Reading the mutations of a nanobody, round by round

The target was the isochorismatase-like domain-containing protein from Bdelloidea.

Target sequence: MSSKVDISTTTTLIVIDVQKGFRDEQYWGGHRCTPDLEQNITKLLTGFRKAHLPIIHVKHDSIIPTSPLRPSNAGNEIEDYAKPLATNNEPLLHKSVNSAFIGTDLEKRLREQGTSTLVIVGYTTNHCCETTARMANNLGFNVFFVRDATATFDRHFEGKTIKANEVHFNTLATLNEEFATIITSQEILEAITKL

Starting nanobody, numbered sequentially along the chain: EVQLVESGGGLVQPGRSLTLSCAASGFTVSTRVMGWYRQAPGKQRELVAAISSYGTGYADSVKGRFTISRDNAKNSIYLQMNSLRPEDTALYYCAILPPQFSSSPRSGNARYWGQGTQVTVSS

Structure prediction before any mutation:
């Protein structure tokens, strides 16, 4: 049984760290989950643009010398399918830590435009997306965390490999109800058409 | 089985040079972030240098004197230590580092530590 979702006109799509450096799966720990990530993010961007709902992009400018996400590295580039649309006033914020709220004007922008609800997509489920979702909830925003438009990688802990799907699922479980409503891209898109 | 074997330490006079080597087995060094840590007596281990396919980084105390490098064919990393000082005296460890987003190094939880190689700098 699918849940019904009401999306308000005060909803903003937050696109977190959709950058070419995440193509190097081995650097990030191994295989990536969420095989339809590109397709689902593309659909959400299209849907929010058509509905005239705000979109804010966040990119990670790593200060870690060994990171593919440094501004000097090709991996810092936003993936072509997730680039801001120049004709649609889609701000691009730069961060160097996990939370998109730290060191940026994200909260100020959201408050000034009257945003009550965030829809979170991007990389990675358990780092920047999770940290941002938890902080957004603590700041008083309603949060939809899009399970099929966020992705993570295998993690290694105490000599064991935890598969990306398990990392992803456990992150969703710990966010659910306390910090966010876990949702699919299709459910968001369907709700947008009712506006 | 993952193993890291350090070598090349020794007793040297101030101003001299040493090259440390770390031979890795059980994984491919070029796909990981690798680093050199050091631990002086009574102090916590500190990250000295790190390398990946995307770049290198150094602690401020060693910049300009130490160079980290990698030989993919030998599955090894190296630390060239020039202009050595008494404060460089420490047990030096090779390690696999996790990828990070934050500027804060997470040296205390490096995934694998080798046995270490002693560097002693004294007159």
């Amino acid at each position: 049984m699918s849940s019904k979702v009401d999306i308000s006109t005060t909803t903003t799509l937050i696109v977190i760290d959709v950058q070419k450096g995440f193509r190097d799966e081995q650097y990030w720990g191994g295989h990536r989950c969420t095989p339809d990530l590109e397709q689902n993010i593309t659909k959400l961007l299209t849907g929010f643009r058509k509905a005239h709902l705000p979109i804010i992009h966040v990119k990670h400018d790593s200060i870690i010398p060994t990171s593919p996400l440094r501004p000097s590295n090709a991996g810092n580039e936003i993936e072509d399918y997730a680039k801001p649309l120049a004709t649609n006033n889609e701000p691009l914020l730069h961060k160097s830590v996990n939370s998109a709220f730290i060191g940026t004007d994200l909260e100020k922008r959201l408050r000034e435009q009257g945003t009550s609800t965030l829809v979170i997509v991007g990389y990675t489920t358990n780092h920047c997306c999770e940290t941002t979702a938890r902080m957004a909830n603590n700041l008083g925003f309603n949060v939809f965390f899009v399970r099929d438009a966020t992705a993570t990688f295998d993690r290694h802990f105490e000599g064991k490999t935890i598969k990306a799907n398990e990392v992803h699922f456990n992150t969703l479980a710990t966010l659910n109800e306390e910090f966010a409503t876990i949702i699919t891209s299709q459910e968001i898109l369907e709700a947008i058409t009712k506006l | 089985e993952v193993q890291l074997v350090e070598s090349g330490g020794g007793l040297v006079q101030p101003g001299r040079s040493l090259t440390l080597s770390c031979a890795a087995s059980g994984f491919t060094v070029s796909t990981r972030v690798m680093g050199w840590y050091r631990q002086a007596p009574g102090k916590q281990r500190e990250l000295v240098a790190a390398i990946s396919s995307y770049g290198t980084g150094y602690a401020d105390s060693v910049k300009g004197r130490f160079t980290i490098s990698r030989d993919n064919a030998k599955n090894s990393i190296y630390l060239q230590m020039n202009s050595l000082r008494p404060e460089d005296t420490a047990l030096y460890y090779c390690a696999i580092l996790p990828p990070q987003f934050s500027s804060s190094p997470r040296s205390g939880n490096a995934r694998y530590w080798g046995q270490g190689t002693q560097v002693t700098v004294s007159s």

All structures and outcomes here were computed, and none was measured.

Round 1 made T31Y in CDR1 of the starting nanobody, the initial reference. T31 only grazed target Q26 and Y27. Computed binding was essentially unchanged, and the mutation was not kept. The tyrosine rested against target Q26, a contact that apparently added little.

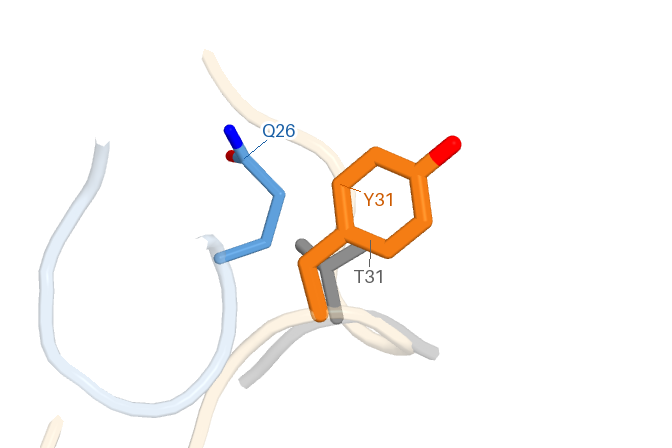
T31Y beside target Q26, with the old side chain gray, the new one orange and the target blue. These views use one predicted model apiece and draw its polar contacts as dashes; the text counts only contacts that most of the models share.

Round 2 tried G55T in CDR2, where the glycine lightly touched target P65 and T66. Computed binding went down sharply, and the reference stood. The variant could not be placed reliably on the target. A branched side chain may crowd this spot or disfavor a backbone shape that glycine allows.

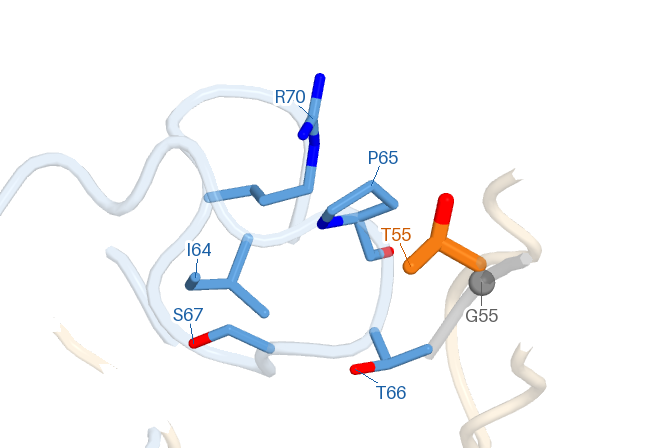
G55T overlaid on the reference pose, near target P65, T66 and S67.

Round 3 made Y54R in CDR2. Y54 lay against target D24, Y27, S67 and P68, hydrogen-bonding to D24 and, through its own backbone, to target N73. The mutation was predicted to impair binding severely and was dropped. No dependable pose emerged. Arginine could in principle pair with aspartate, but it probably could not reproduce the fit of the flat ring.

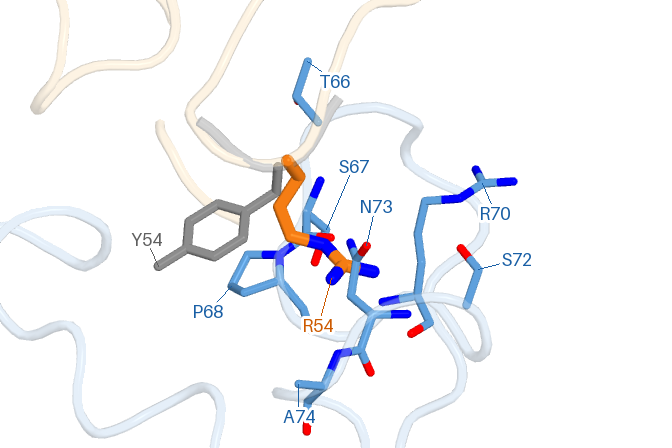
Y54R overlaid on the reference pose, near target S67, P68 and N73.

Round 4 combined Y54R/T56I, replacing the tyrosine bonded to target D24 and a CDR2 threonine that skimmed target P65 and T66. The pair came out far behind in the prediction and was discarded. Its pose was uncertain. Y54R had done similar damage alone, so the only lesson about isoleucine was that it offered no rescue.

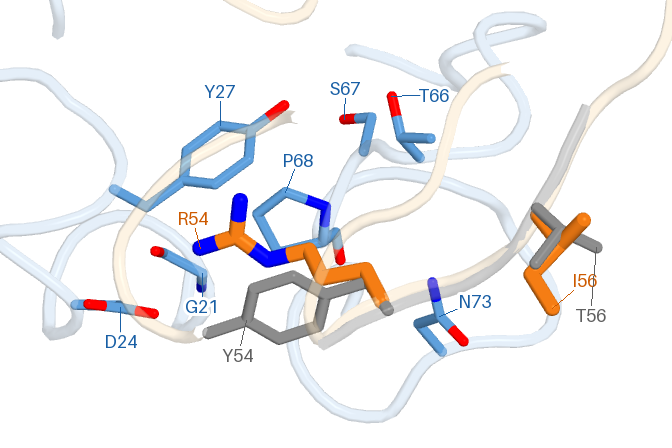
Y54R/T56I overlaid on the reference pose, near target D24, Y27 and T66.

Round 5 tested Y54T, removing the ring that met target Y27 and P68. The variant was predicted to bind much more weakly, so tyrosine stayed. Its contacts could not be assigned. Threonine has a hydroxyl too, but is presumably too short to reach target D24.

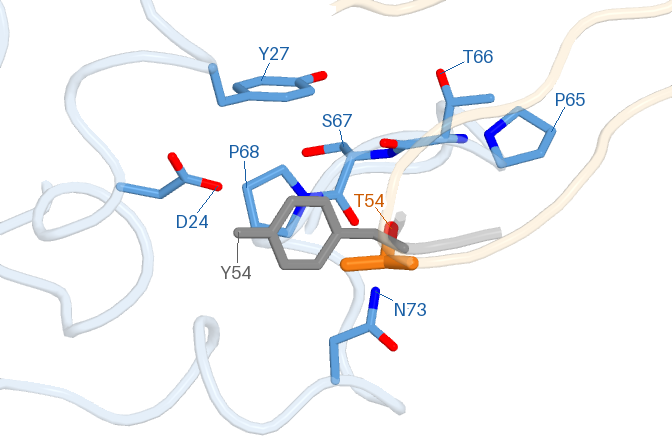
Y54T overlaid on the reference pose, near target D24, Y27 and P68.

Round 6 made F101Q/R111H in CDR3. F101 sat among target F22, W28, H60, T124, H127 and C128, while R111 leaned on target H156. The pair was predicted to be harmless but no better, and the reference stood. Q101 lost target T124 and H127 but kept the other contacts, including a backbone hydrogen bond to H60. H111 still met target H156, and binder T31 settled against target Q26. The pocket thus seemed not to demand an aromatic ring, although the mutations could have offset each other.

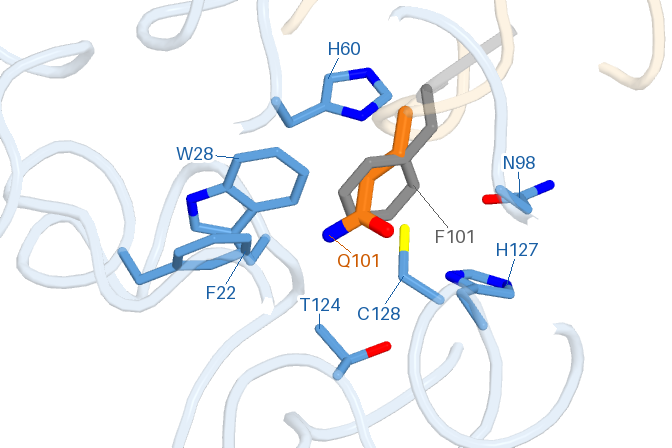
F101Q among target F22, W28, H60 and C128.

Round 7 introduced S52L in CDR2. The serine touched target T66 and hydrogen-bonded to its backbone. Computed binding fell steeply, and serine was retained. There was no trustworthy pose. Leucine's side chain cannot make that bond, and its bulk may have kept the target loop from approaching.

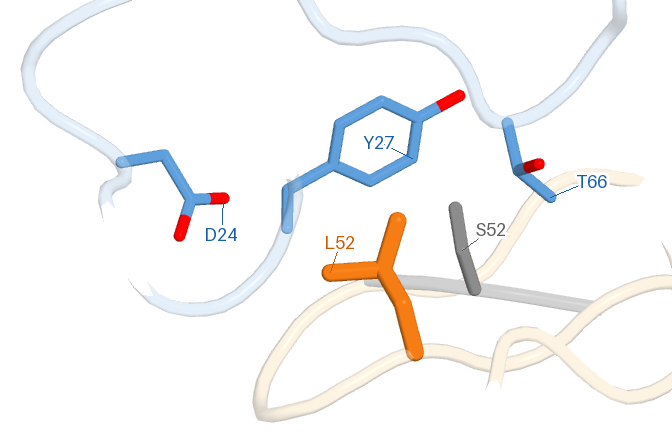
S52L with target D24, Y27 and T66.

Round 8 paired Y54V/S103R. Y54 bonded to target D24, and S103 in CDR3 rested on target I63. The combination was predicted to be very harmful and was set aside. Its placement was unresolved. Given the earlier rounds, losing the tyrosine was a sufficient likely cause, leaving the arginine's effect unknown.

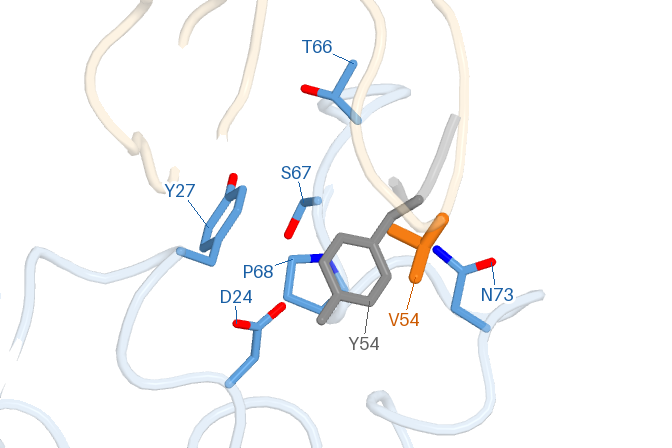
Y54V with target D24, Y27, S67 and P68.

Round 9 tried Y54F/F101V, altering both the partner of target D24 and the ring beside target F22 and W28. The variant came out far behind in the prediction and was not kept. No reliable pose was found. Phenylalanine lacks tyrosine's hydroxyl and valine might underfill the pocket, so either or both could have been responsible.

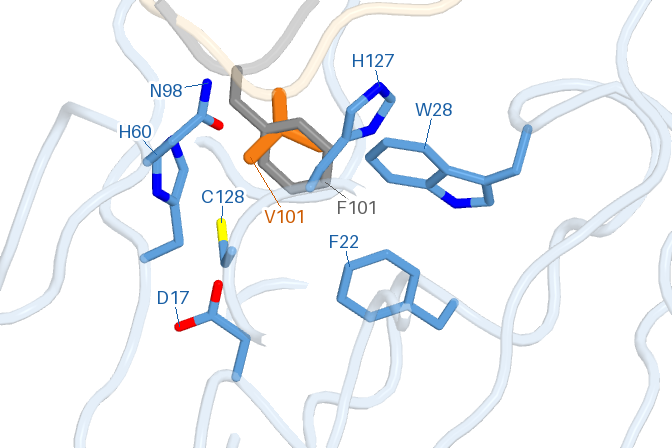
F101V among target F22, W28, H60 and H127.

Round 10 made Y54N, exchanging the ring that spanned target D24, Y27, S67 and P68 for a short amide. Computed binding dropped heavily, leaving the reference in place. The complex was too uncertain to read. Being able to hydrogen-bond was apparently not enough without tyrosine's reach and surface.

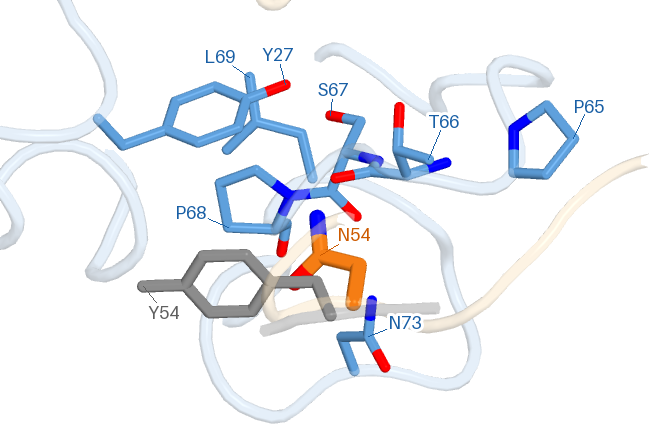
Y54N overlaid on the reference pose, near target Y27, P68 and N73.

Round 11 tested Y54P/P99V. Both original residues touched target Y27, and P99 in CDR3 also met target W28. The pair was predicted to impair binding greatly and was dropped. It gave no dependable pose. Proline at 54 removes the aromatic ring and restricts the backbone, which might explain the loss whatever P99V did.

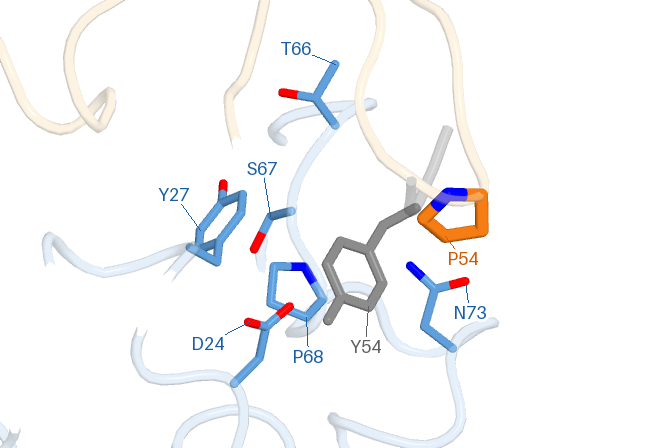
Y54P overlaid on the reference pose, near target D24, Y27 and P68.

Round 12 made Y54S/F101Q, replacing the rings beside target D24 and target W28, respectively. This variant was predicted to bind far more weakly, and the reference held. Its contacts were unresolved. Since F101Q had been tolerated alongside R111H, Y54S was the likelier cause.

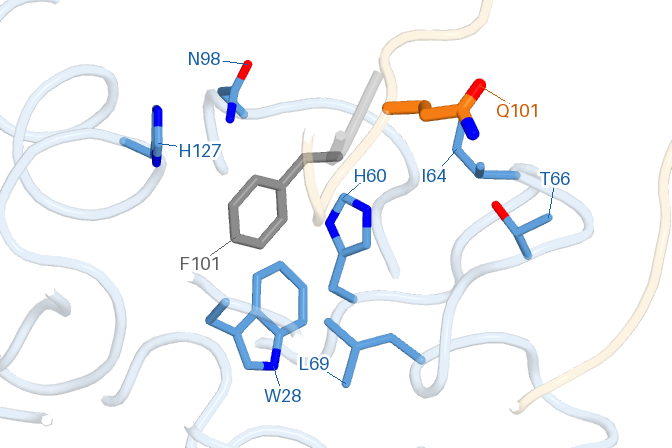
F101Q overlaid on the reference pose, near target W28, H60 and H127.

Round 13 combined G57E/Q100G. G57 in CDR2 brushed target P65, and Q100 in CDR3 brushed target Y27 and I64. Computed binding went up substantially, and this design became the reference. E57 now lay against target P65, G100 grazed target Y27, W28 and I64, and binder S103 lost its contact with target I63. Glutamate's methylene groups may have suited the proline ring, while glycine may have let CDR3 settle more easily. Neither mutation was tested alone.

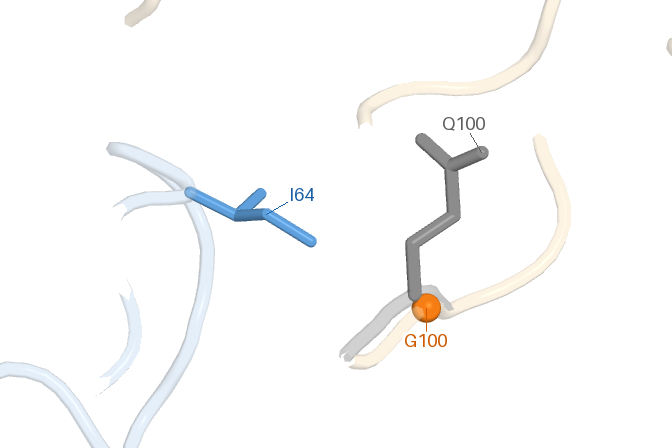
Q100G beside target I64.

Round 14 put G55L into that reference, at the glycine skimming target P65 and T66. The mutation was predicted to be very harmful and was discarded. The variant could not be positioned with confidence. As with threonine, crowding or backbone strain seemed plausible.

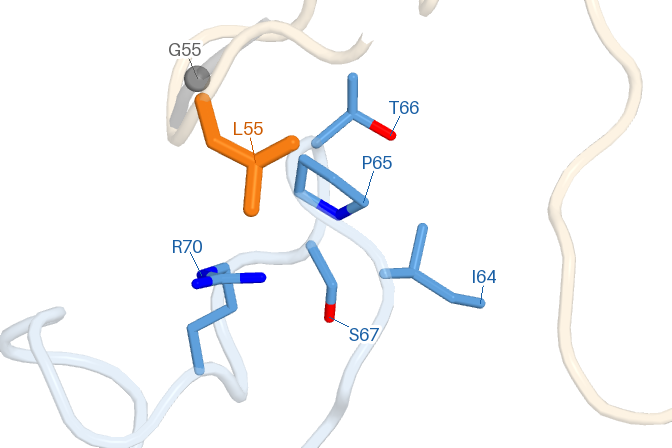
G55L overlaid on the reference pose, near target P65, T66 and S67.

Round 15 made L97I/S104T in CDR3. L97 had no persistent target contact, and S104 only grazed target I64. The pair was predicted to improve binding and joined the reference. I97 still lacked a steady contact and T104 still grazed target I64, so the contacts did not explain the gain. Both new side chains branch at the beta carbon, which might have steadied the loop.

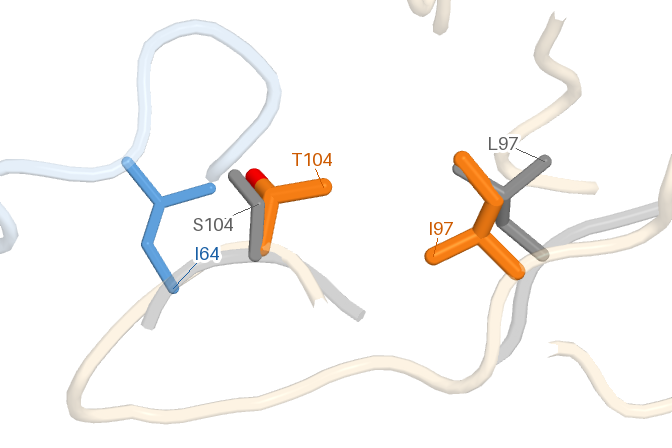
L97I/S104T with target I64.

Round 16 tried G55S, a smaller addition at the glycine bordering target P65 and T66. It came out far behind in the prediction, so glycine remained. The serine made only glancing contact with target T66. That small, branched and bulky replacements all fared badly suggested a need for glycine's backbone freedom, or no room for any side chain.

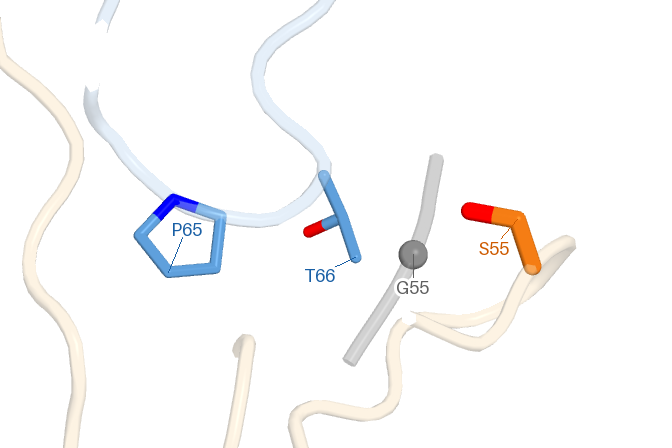
G55S beside target P65 and T66.

Round 17 made E57D, shortening the side chain resting on target P65. Computed binding held about level, and glutamate was kept. Aspartate met the same proline, suggesting that the exact length mattered little.

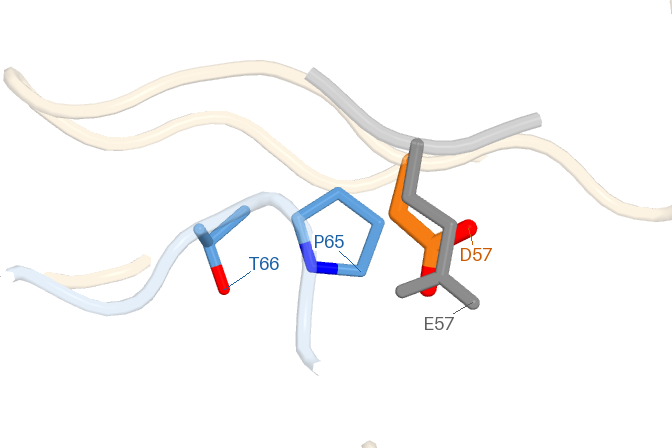
E57D beside target P65 and T66.

Round 18 reversed a CDR3 charge with R111D. In the reference, R111 touched target H156 and hydrogen-bonded to it. The variant was predicted to bind more tightly and became the reference. D111 stayed against target H156 without the hydrogen bond, so the contacts alone did not account for the gain. A short acidic side chain may have suited the histidine's surroundings better than a long basic one.

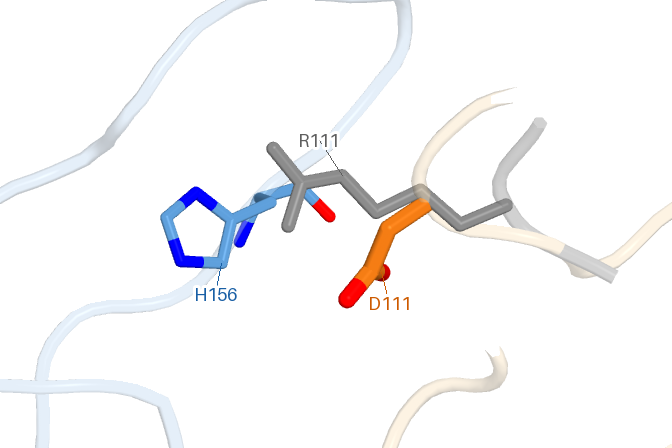
R111D beside target H156.

The best design overall carried G57E/L97I/Q100G/S104T/R111D and came out far ahead of the start in the prediction, with a confidently modelled interface.

Its sequence: EVQLVESGGGLVQPGRSLTLSCAASGFTVSTRVMGWYRQAPGKQRELVAAISSYGTEYADSVKGRFTISRDNAKNSIYLQMNSLRPEDTALYYCAIIPPGFSSTPRSGNADYWGQGTQVTVSS

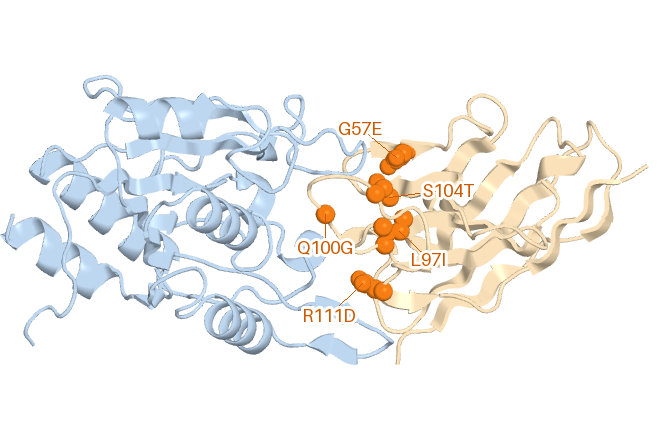
The whole final complex, with the target pale blue, the binder pale orange and side chains differing from the start as orange spheres.

Against this target, the predictions favored a closely fitted CDR2. That meant a small hydrogen-bonding serine at binder position 52 for the backbone of target T66, tyrosine at 54 to bond with target D24 and cover target Y27, S67 and P68, and glycine at 55. At binder position 57, glutamate and aspartate served about equally against target P65.

In CDR3, the favored design placed P99 against target Y27 and W28, and F101 in the pocket around target F22, W28 and H60, where glutamine was tolerated in one pairing. Aspartate was preferred to arginine at 111, beside target H156. Binder I97, G100 and T104 were supported only as members of pairs, as was the move to an acid at 57. Other modelled contacts joined binder T31 to target Q26, binder V33 to target Y27 and T66, binder S102 to target N98, and binder Y112 to target H156 and G159. Of these, only position 31 was varied, and a larger residue brought no computed benefit.

The predictions argued most strongly against replacing binder Y54, adding a side chain at 55, or putting a bulky hydrophobic residue such as leucine at 52.